# Minibinder substitutions against a Butyribacter DUF2442 protein

The target is a DUF2442 domain-containing protein from Butyribacter, and the sequence used may be one domain of it. The site combines a face of β-strands with nearby loops and the C-terminal tail.

Target sequence: MFYHVKTVTPKDNFILSVLFTDGVKTEYDIKPLFDKWEVFNDLKTIPGLYQQVKVDAGGFGISWNDNIDLASEELRLNGVICTDNNILKITAAKVVGNYILLLTFSSGEKRIFDATQLTGPAYEPLKDINIFENFKLSHGVITWMDEEIDCAPEYMYKNSYEYTELNISKQKV

Starting binder, a helical chain of 71 residues: NRIEEILEMIDRLIEAIESGAVEELPEEFKREFPGLVEFYEAQKTESGKRRAAFVILYSLKQQLEALKAAQ

The strands present target residues Lys94, Val96, Ile100, Leu102, Ile112 and Asp114, while the tail supplies Tyr161, Tyr163 and Leu166. Residues named here with numbers of 94 and above all belong to the target, and lower numbers to the binder. Every structure and binding effect described is a computed prediction, not a measurement. Each step modifies the incumbent, the best design so far, and is compared with it.

## Helices 3 and 4 across the strands

Step 1 puts tyrosine in place of Phe39, arginine in place of Leu60 and methionine in place of Gln62. The variant is predicted to bind more tightly and becomes the incumbent. In helix 3, Phe39 lies against target Ile100, Ile112 and Tyr161. Tyrosine keeps the latter two and hydrogen-bonds to Asp114, plausibly suiting a spot where a carboxylate borders a hydrophobic patch. In helix 4, Arg60 gives up leucine's contact with Leu166, and Met62 loses glutamine's hydrogen bond to Lys94; both only graze the target. The binder also shifts, with Glu32 forming a backbone hydrogen bond to Leu166.

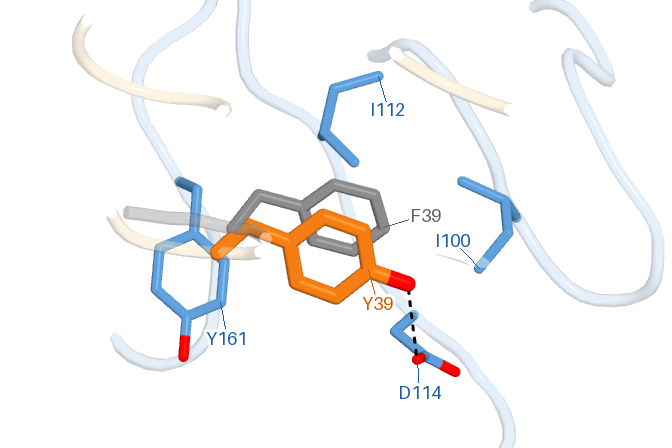
Tyrosine in place of Phe39 near target Ile100, Ile112, Asp114 and Tyr161, with the old side chain gray, the new one orange and target residues blue. Throughout, dashed lines are the polar contacts of just the one model drawn; only those that persist from model to model count as bonds in the text.

Step 2 restores phenylalanine in place of Tyr39 and leucine in place of Arg60, and predicted affinity decreases. Leu60 regains target Leu166, but in the shifted pose Phe39 touches only Tyr161. Losing the hydrogen bond to Asp114 is a likely cause, although the two reversals are not separated.

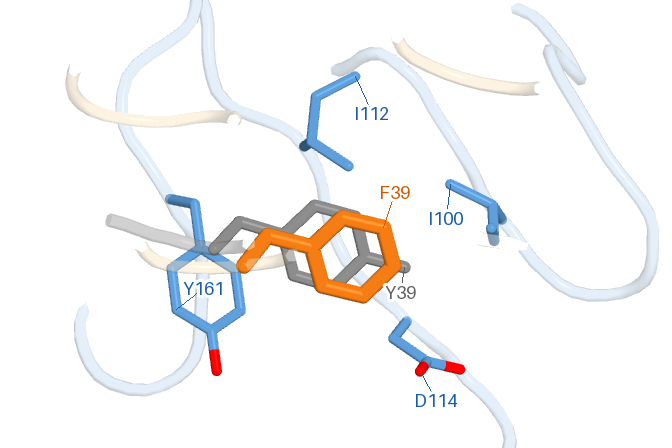
Phenylalanine in place of Tyr39, with target Ile100, Ile112, Asp114 and Tyr161.

Step 3 tries phenylalanine in place of Pro34, leucine in place of Arg60 and isoleucine in place of Gln63. Predicted affinity decreases sharply, and no reliable binding arrangement emerges. In the incumbent, Pro34 rests on target Leu166, Arg60 brushes Ile168 and Gln63 hydrogen-bonds to Glu165. Isoleucine cannot supply that bond, which may contribute.

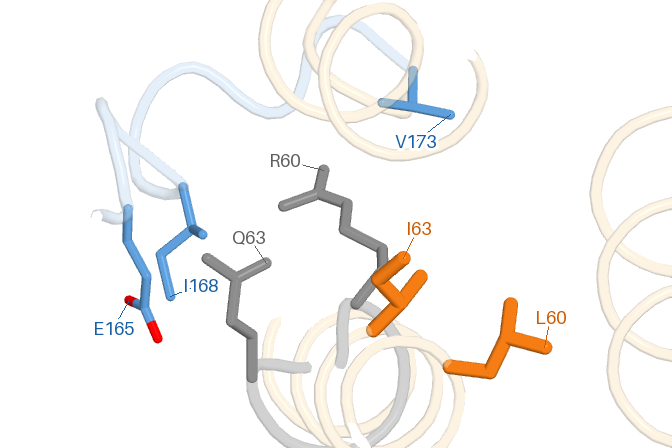
Isoleucine in place of Gln63 and leucine in place of Arg60, overlaid on the incumbent's pose near target Glu165, Ile168 and Val173.

With methionine in place of Arg31, leucine in place of Phe54 and asparagine in place of Val55, step 4 is predicted to bind far more weakly. Its placement is uncertain. Arg31 is peripheral in the incumbent, whereas Phe54 covers target Gly97 and Val55 sits on Ile100 and Ile112. A polar amide probably suits those two isoleucines poorly.

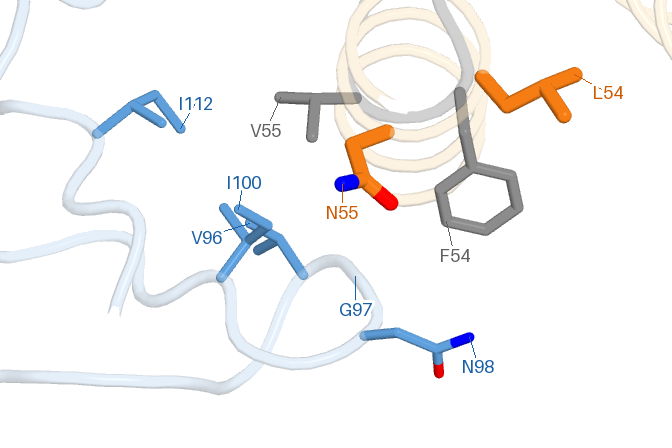
Asparagine in place of Val55 and leucine in place of Phe54, near target Gly97, Ile100 and Ile112.

## The binder loop beside the target's tail

Step 5 has tyrosine in place of Phe33 and isoleucine in place of Pro34. Predicted affinity is about the same, so the incumbent stays. Phe33's contacts with target Tyr163 and Glu165 give way to a glancing one with Thr164, and position 34 leaves Leu166. As the binder shifts, Arg51 gains a hydrogen bond to Asn98 and Leu36 reaches Tyr161, perhaps offsetting the losses.

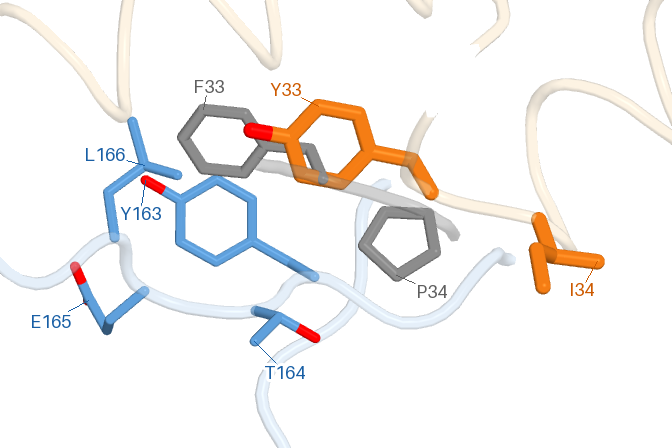
Tyrosine in place of Phe33 and isoleucine in place of Pro34, beside target Tyr163, Thr164, Glu165 and Leu166.

Step 6 introduces histidine in place of Phe29 and methionine in place of Phe33. Predicted affinity increases, making this the incumbent. Position 29, in helix 2, has no consistent target contact before or after. Flexible Met33 keeps target Tyr163 but releases Glu165. The pose moves, Glu32 loses its backbone bond, and Arg2 reaches Val173. Arg51 and Leu36 make the same gains as in step 5, so the contacts do not clearly explain the improvement.

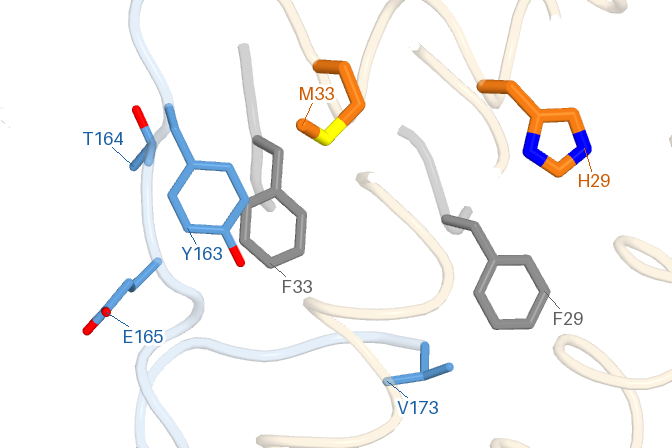
Methionine in place of Phe33 and histidine in place of Phe29, with target Tyr163, Thr164, Glu165 and Val173.

## Around target Asp114 and Tyr161

In step 7, leucine in place of Arg51 and leucine in place of Tyr58 give a large decrease in predicted affinity. The model finds no dependable pose. The incumbent's Arg51 forms a salt bridge with target Asp114 and hydrogen bonds with Asn98, including its backbone, while Tyr58 lies on Asn98 and Ile100. Leucine can make none of arginine's polar interactions, a plausible but unisolated cause.

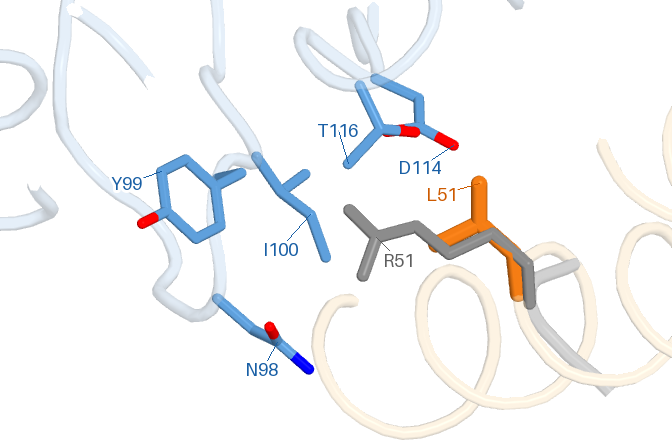
Leucine in place of Arg51, overlaid on the incumbent's pose near target Asn98, Ile100 and Asp114.

Step 8 combines valine in place of Ile6, methionine in place of Leu36 and glutamate in place of Leu64. It is predicted to bind much more weakly, and its position on the target is unresolved. Beforehand, Ile6 meets target Val173, Leu36 nestles against Ile112 and Tyr161, and Leu64 skims Leu166. Methionine may fit less snugly, or the new charge may disturb helix 4.

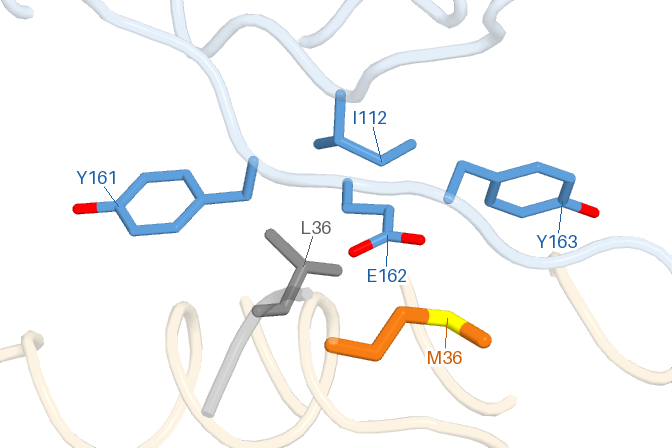
Methionine in place of Leu36, near target Ile112, Tyr161 and Tyr163.

Step 9 uses glutamine in place of Tyr39 and leucine in place of Ile56; predicted affinity decreases steeply. Gln39 still touches target Tyr161, but hydrogen-bonds to the backbone of Glu162 instead of to Asp114. Leu36 also loses Ile112 and Tyr161. Position 56 has no lasting target contact in either form, so suspicion falls on the missing tyrosine.

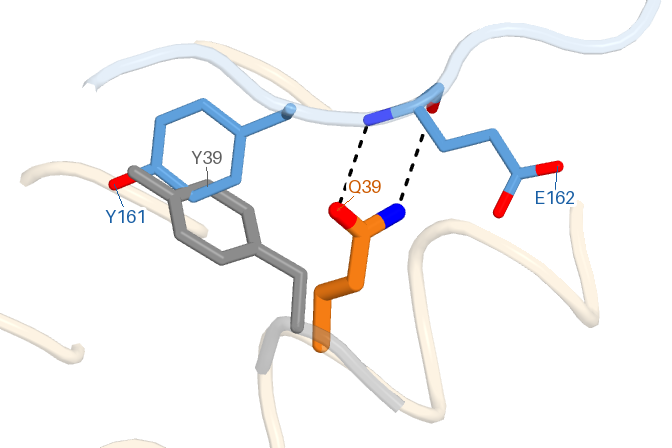
Glutamine in place of Tyr39 beside target Tyr161 and Glu162, with the old binder overlaid on the new pose.

## The far end of helix 4

Step 10 brings tyrosine in place of Ile3, valine in place of Met62 and methionine in place of Gln63. The variant is predicted to bind far more weakly, with no trustworthy pose. In the incumbent, Ile3 touches target Val173, Met62 now spans Lys94, Val96, Leu102 and Tyr163, and Gln63 hydrogen-bonds to the Thr164 backbone. Valine is short and favors helices less, while methionine lacks glutamine's amide; either could matter.

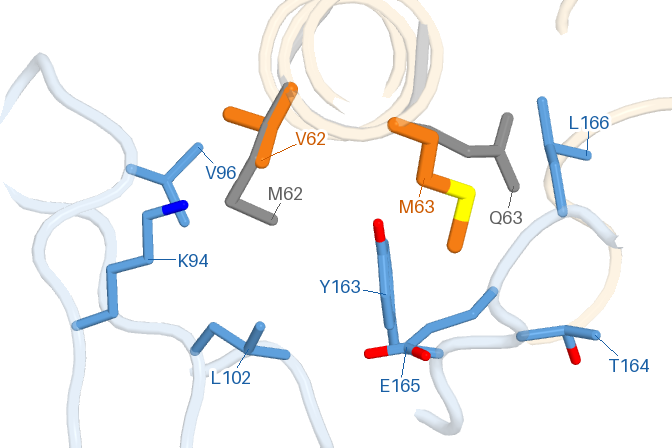
Methionine in place of Gln63 and valine in place of Met62, overlaid on the incumbent's pose near target Lys94, Val96, Leu102, Tyr163 and Thr164.

Step 11 sets tyrosine in place of Arg2, leucine in place of Ile56 and tryptophan in place of Met62. This design is predicted to bind more tightly and takes over as incumbent. Position 2 lets go of target Val173, and Leu56 stays off the interface. Trp62 drops Tyr163 but covers Lys94, Val96 and Leu102, where a broad ring may suit the aliphatic surface, including lysine's stem. The gain belongs to the set, though Leu56's presence further implicates Gln39 in step 9.

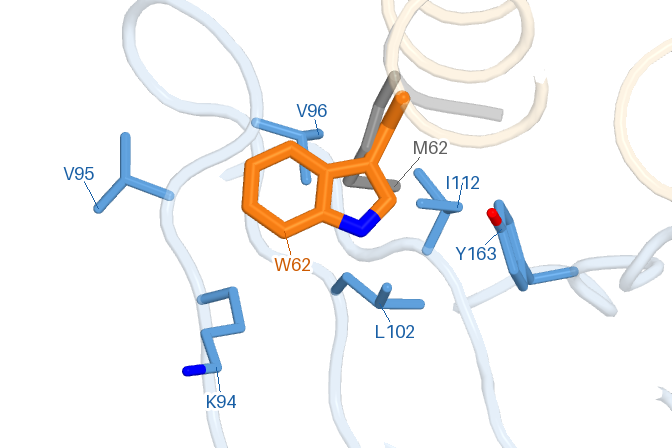
Tryptophan in place of Met62, with target Lys94, Val96, Leu102 and Tyr163.

## Helix 3 and the aromatic side chains

For step 12, with glutamine in place of Leu36, valine in place of Glu38 and valine in place of Tyr39, predicted affinity decreases greatly. No convincing complex forms. All three original residues lie against target Tyr161, so the substitutions probably dismantle its shared cradle. Valine also cannot hydrogen-bond to Asp114.

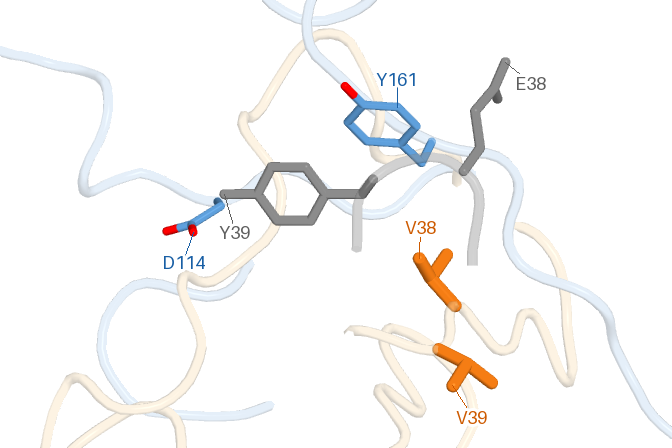
Valine in place of both Tyr39 and Glu38, overlaid on the incumbent's pose near target Asp114 and Tyr161.

Isoleucine in place of Tyr58 and phenylalanine in place of Trp62, in step 13, leave predicted affinity essentially unchanged. The incumbent is kept. Ile58 retains target Ile100 and trades Gly97 for Val96, while Phe62 keeps tryptophan's partners and adds Tyr163. Hydrophobic coverage seems to matter more here than the exact side chains.

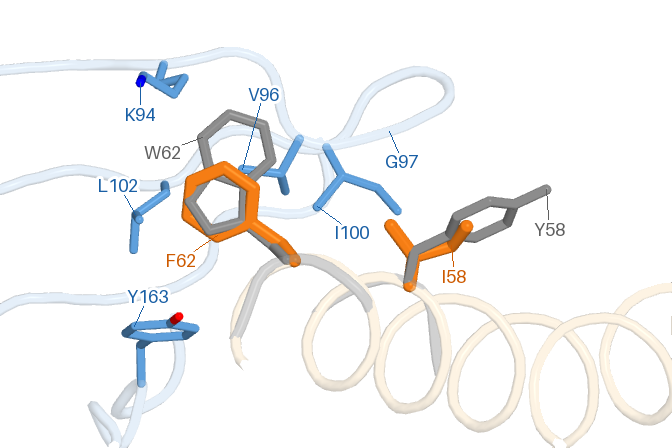
Phenylalanine in place of Trp62 and isoleucine in place of Tyr58 near target Lys94, Val96, Ile100 and Leu102, with the old binder overlaid on the new pose.

Step 14 tests aspartate in place of Gly35, arginine in place of Glu38 and glutamine in place of Tyr39. It is predicted to bind much more weakly. Position 35 remains marginal, Arg38 leaves target Tyr161 for a salt bridge with Glu162, and Gln39 again bonds to Glu162's backbone. The binder shifts, separating Leu36 from Ile112 and Arg51 from the Asn98 backbone. The new polar contacts apparently cannot compensate.

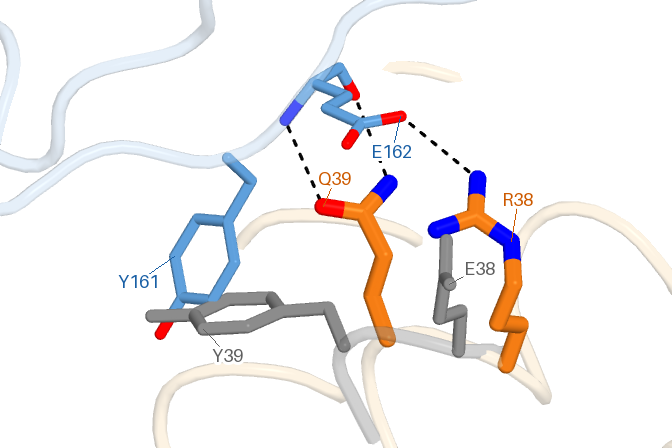
Glutamine in place of Tyr39 and arginine in place of Glu38 beside target Tyr161 and Glu162, with the old binder overlaid on the new pose.

Step 15 takes phenylalanine in place of Met33, glutamine in place of Tyr39 and isoleucine in place of Tyr58. Predicted affinity decreases by a wide margin. Phe33 loses methionine's contact with target Tyr163, Ile58 meets Val96 and Ile100, and Gln39 keeps only Tyr161. Since Phe33 and Ile58 are each tolerated in other combinations, glutamine is the likeliest cause. In all three of its appearances, position 39 loses Asp114 and Leu36 loses Ile112.

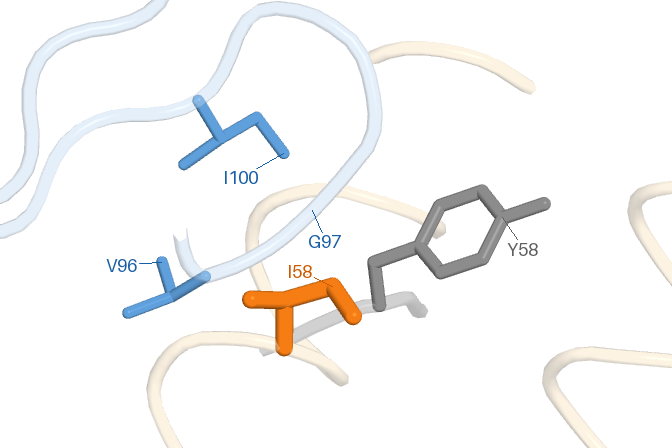
Isoleucine in place of Tyr58, with target Val96, Gly97 and Ile100.

## The interface as a whole

The best design is that of step 11, which accumulates the substitutions of steps 1, 6 and 11. It is predicted to bind far more tightly than the start, with a confidently modelled interface.

Final sequence: NYIEEILEMIDRLIEAIESGAVEELPEEHKREMPGLVEYYEAQKTESGKRRAAFVLLYSRKWQLEALKAAQ

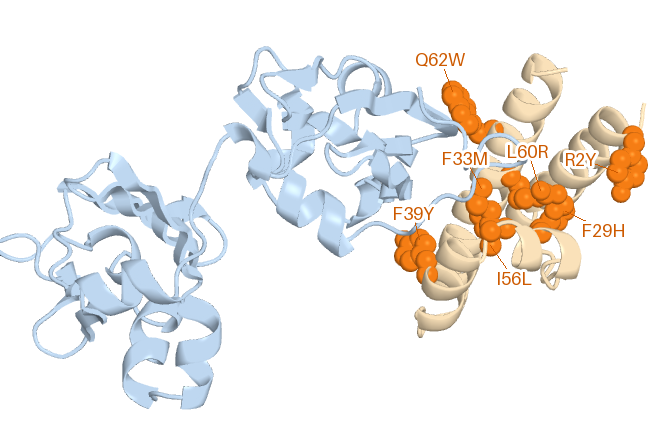
The final complex, with the target pale blue, the binder pale orange and side chains that differ from the start as orange spheres.

The predictions favor hydrophobic coverage of the strands and tail, together with polar partners for target Asp114. Tyrosine at binder position 39 is the best-supported choice, offering a ring to Tyr161 and a hydroxyl to Asp114. Arg51 pairs with the same aspartate and bonds to the Asn98 backbone. Leu36 and Val55 supply aliphatic surface for Ile112 and Ile100, and Met33 and Glu38 flank the tail's tyrosines. Position 62 suits a large hydrophobic residue, tryptophan or phenylalanine, over Lys94, Val96 and Leu102. Position 58 accepts tyrosine or, alongside Phe62, isoleucine, and Gln63 provides hydrogen bonding to the tail's backbone.

The predictions disfavor glutamine at 39, even when it gains a bond to Glu162. On weaker evidence, because several substitutions always come together, they also argue against polar residues at 36 or 55, valine at 39 or 62, and nonpolar replacements for Arg51 or Gln63.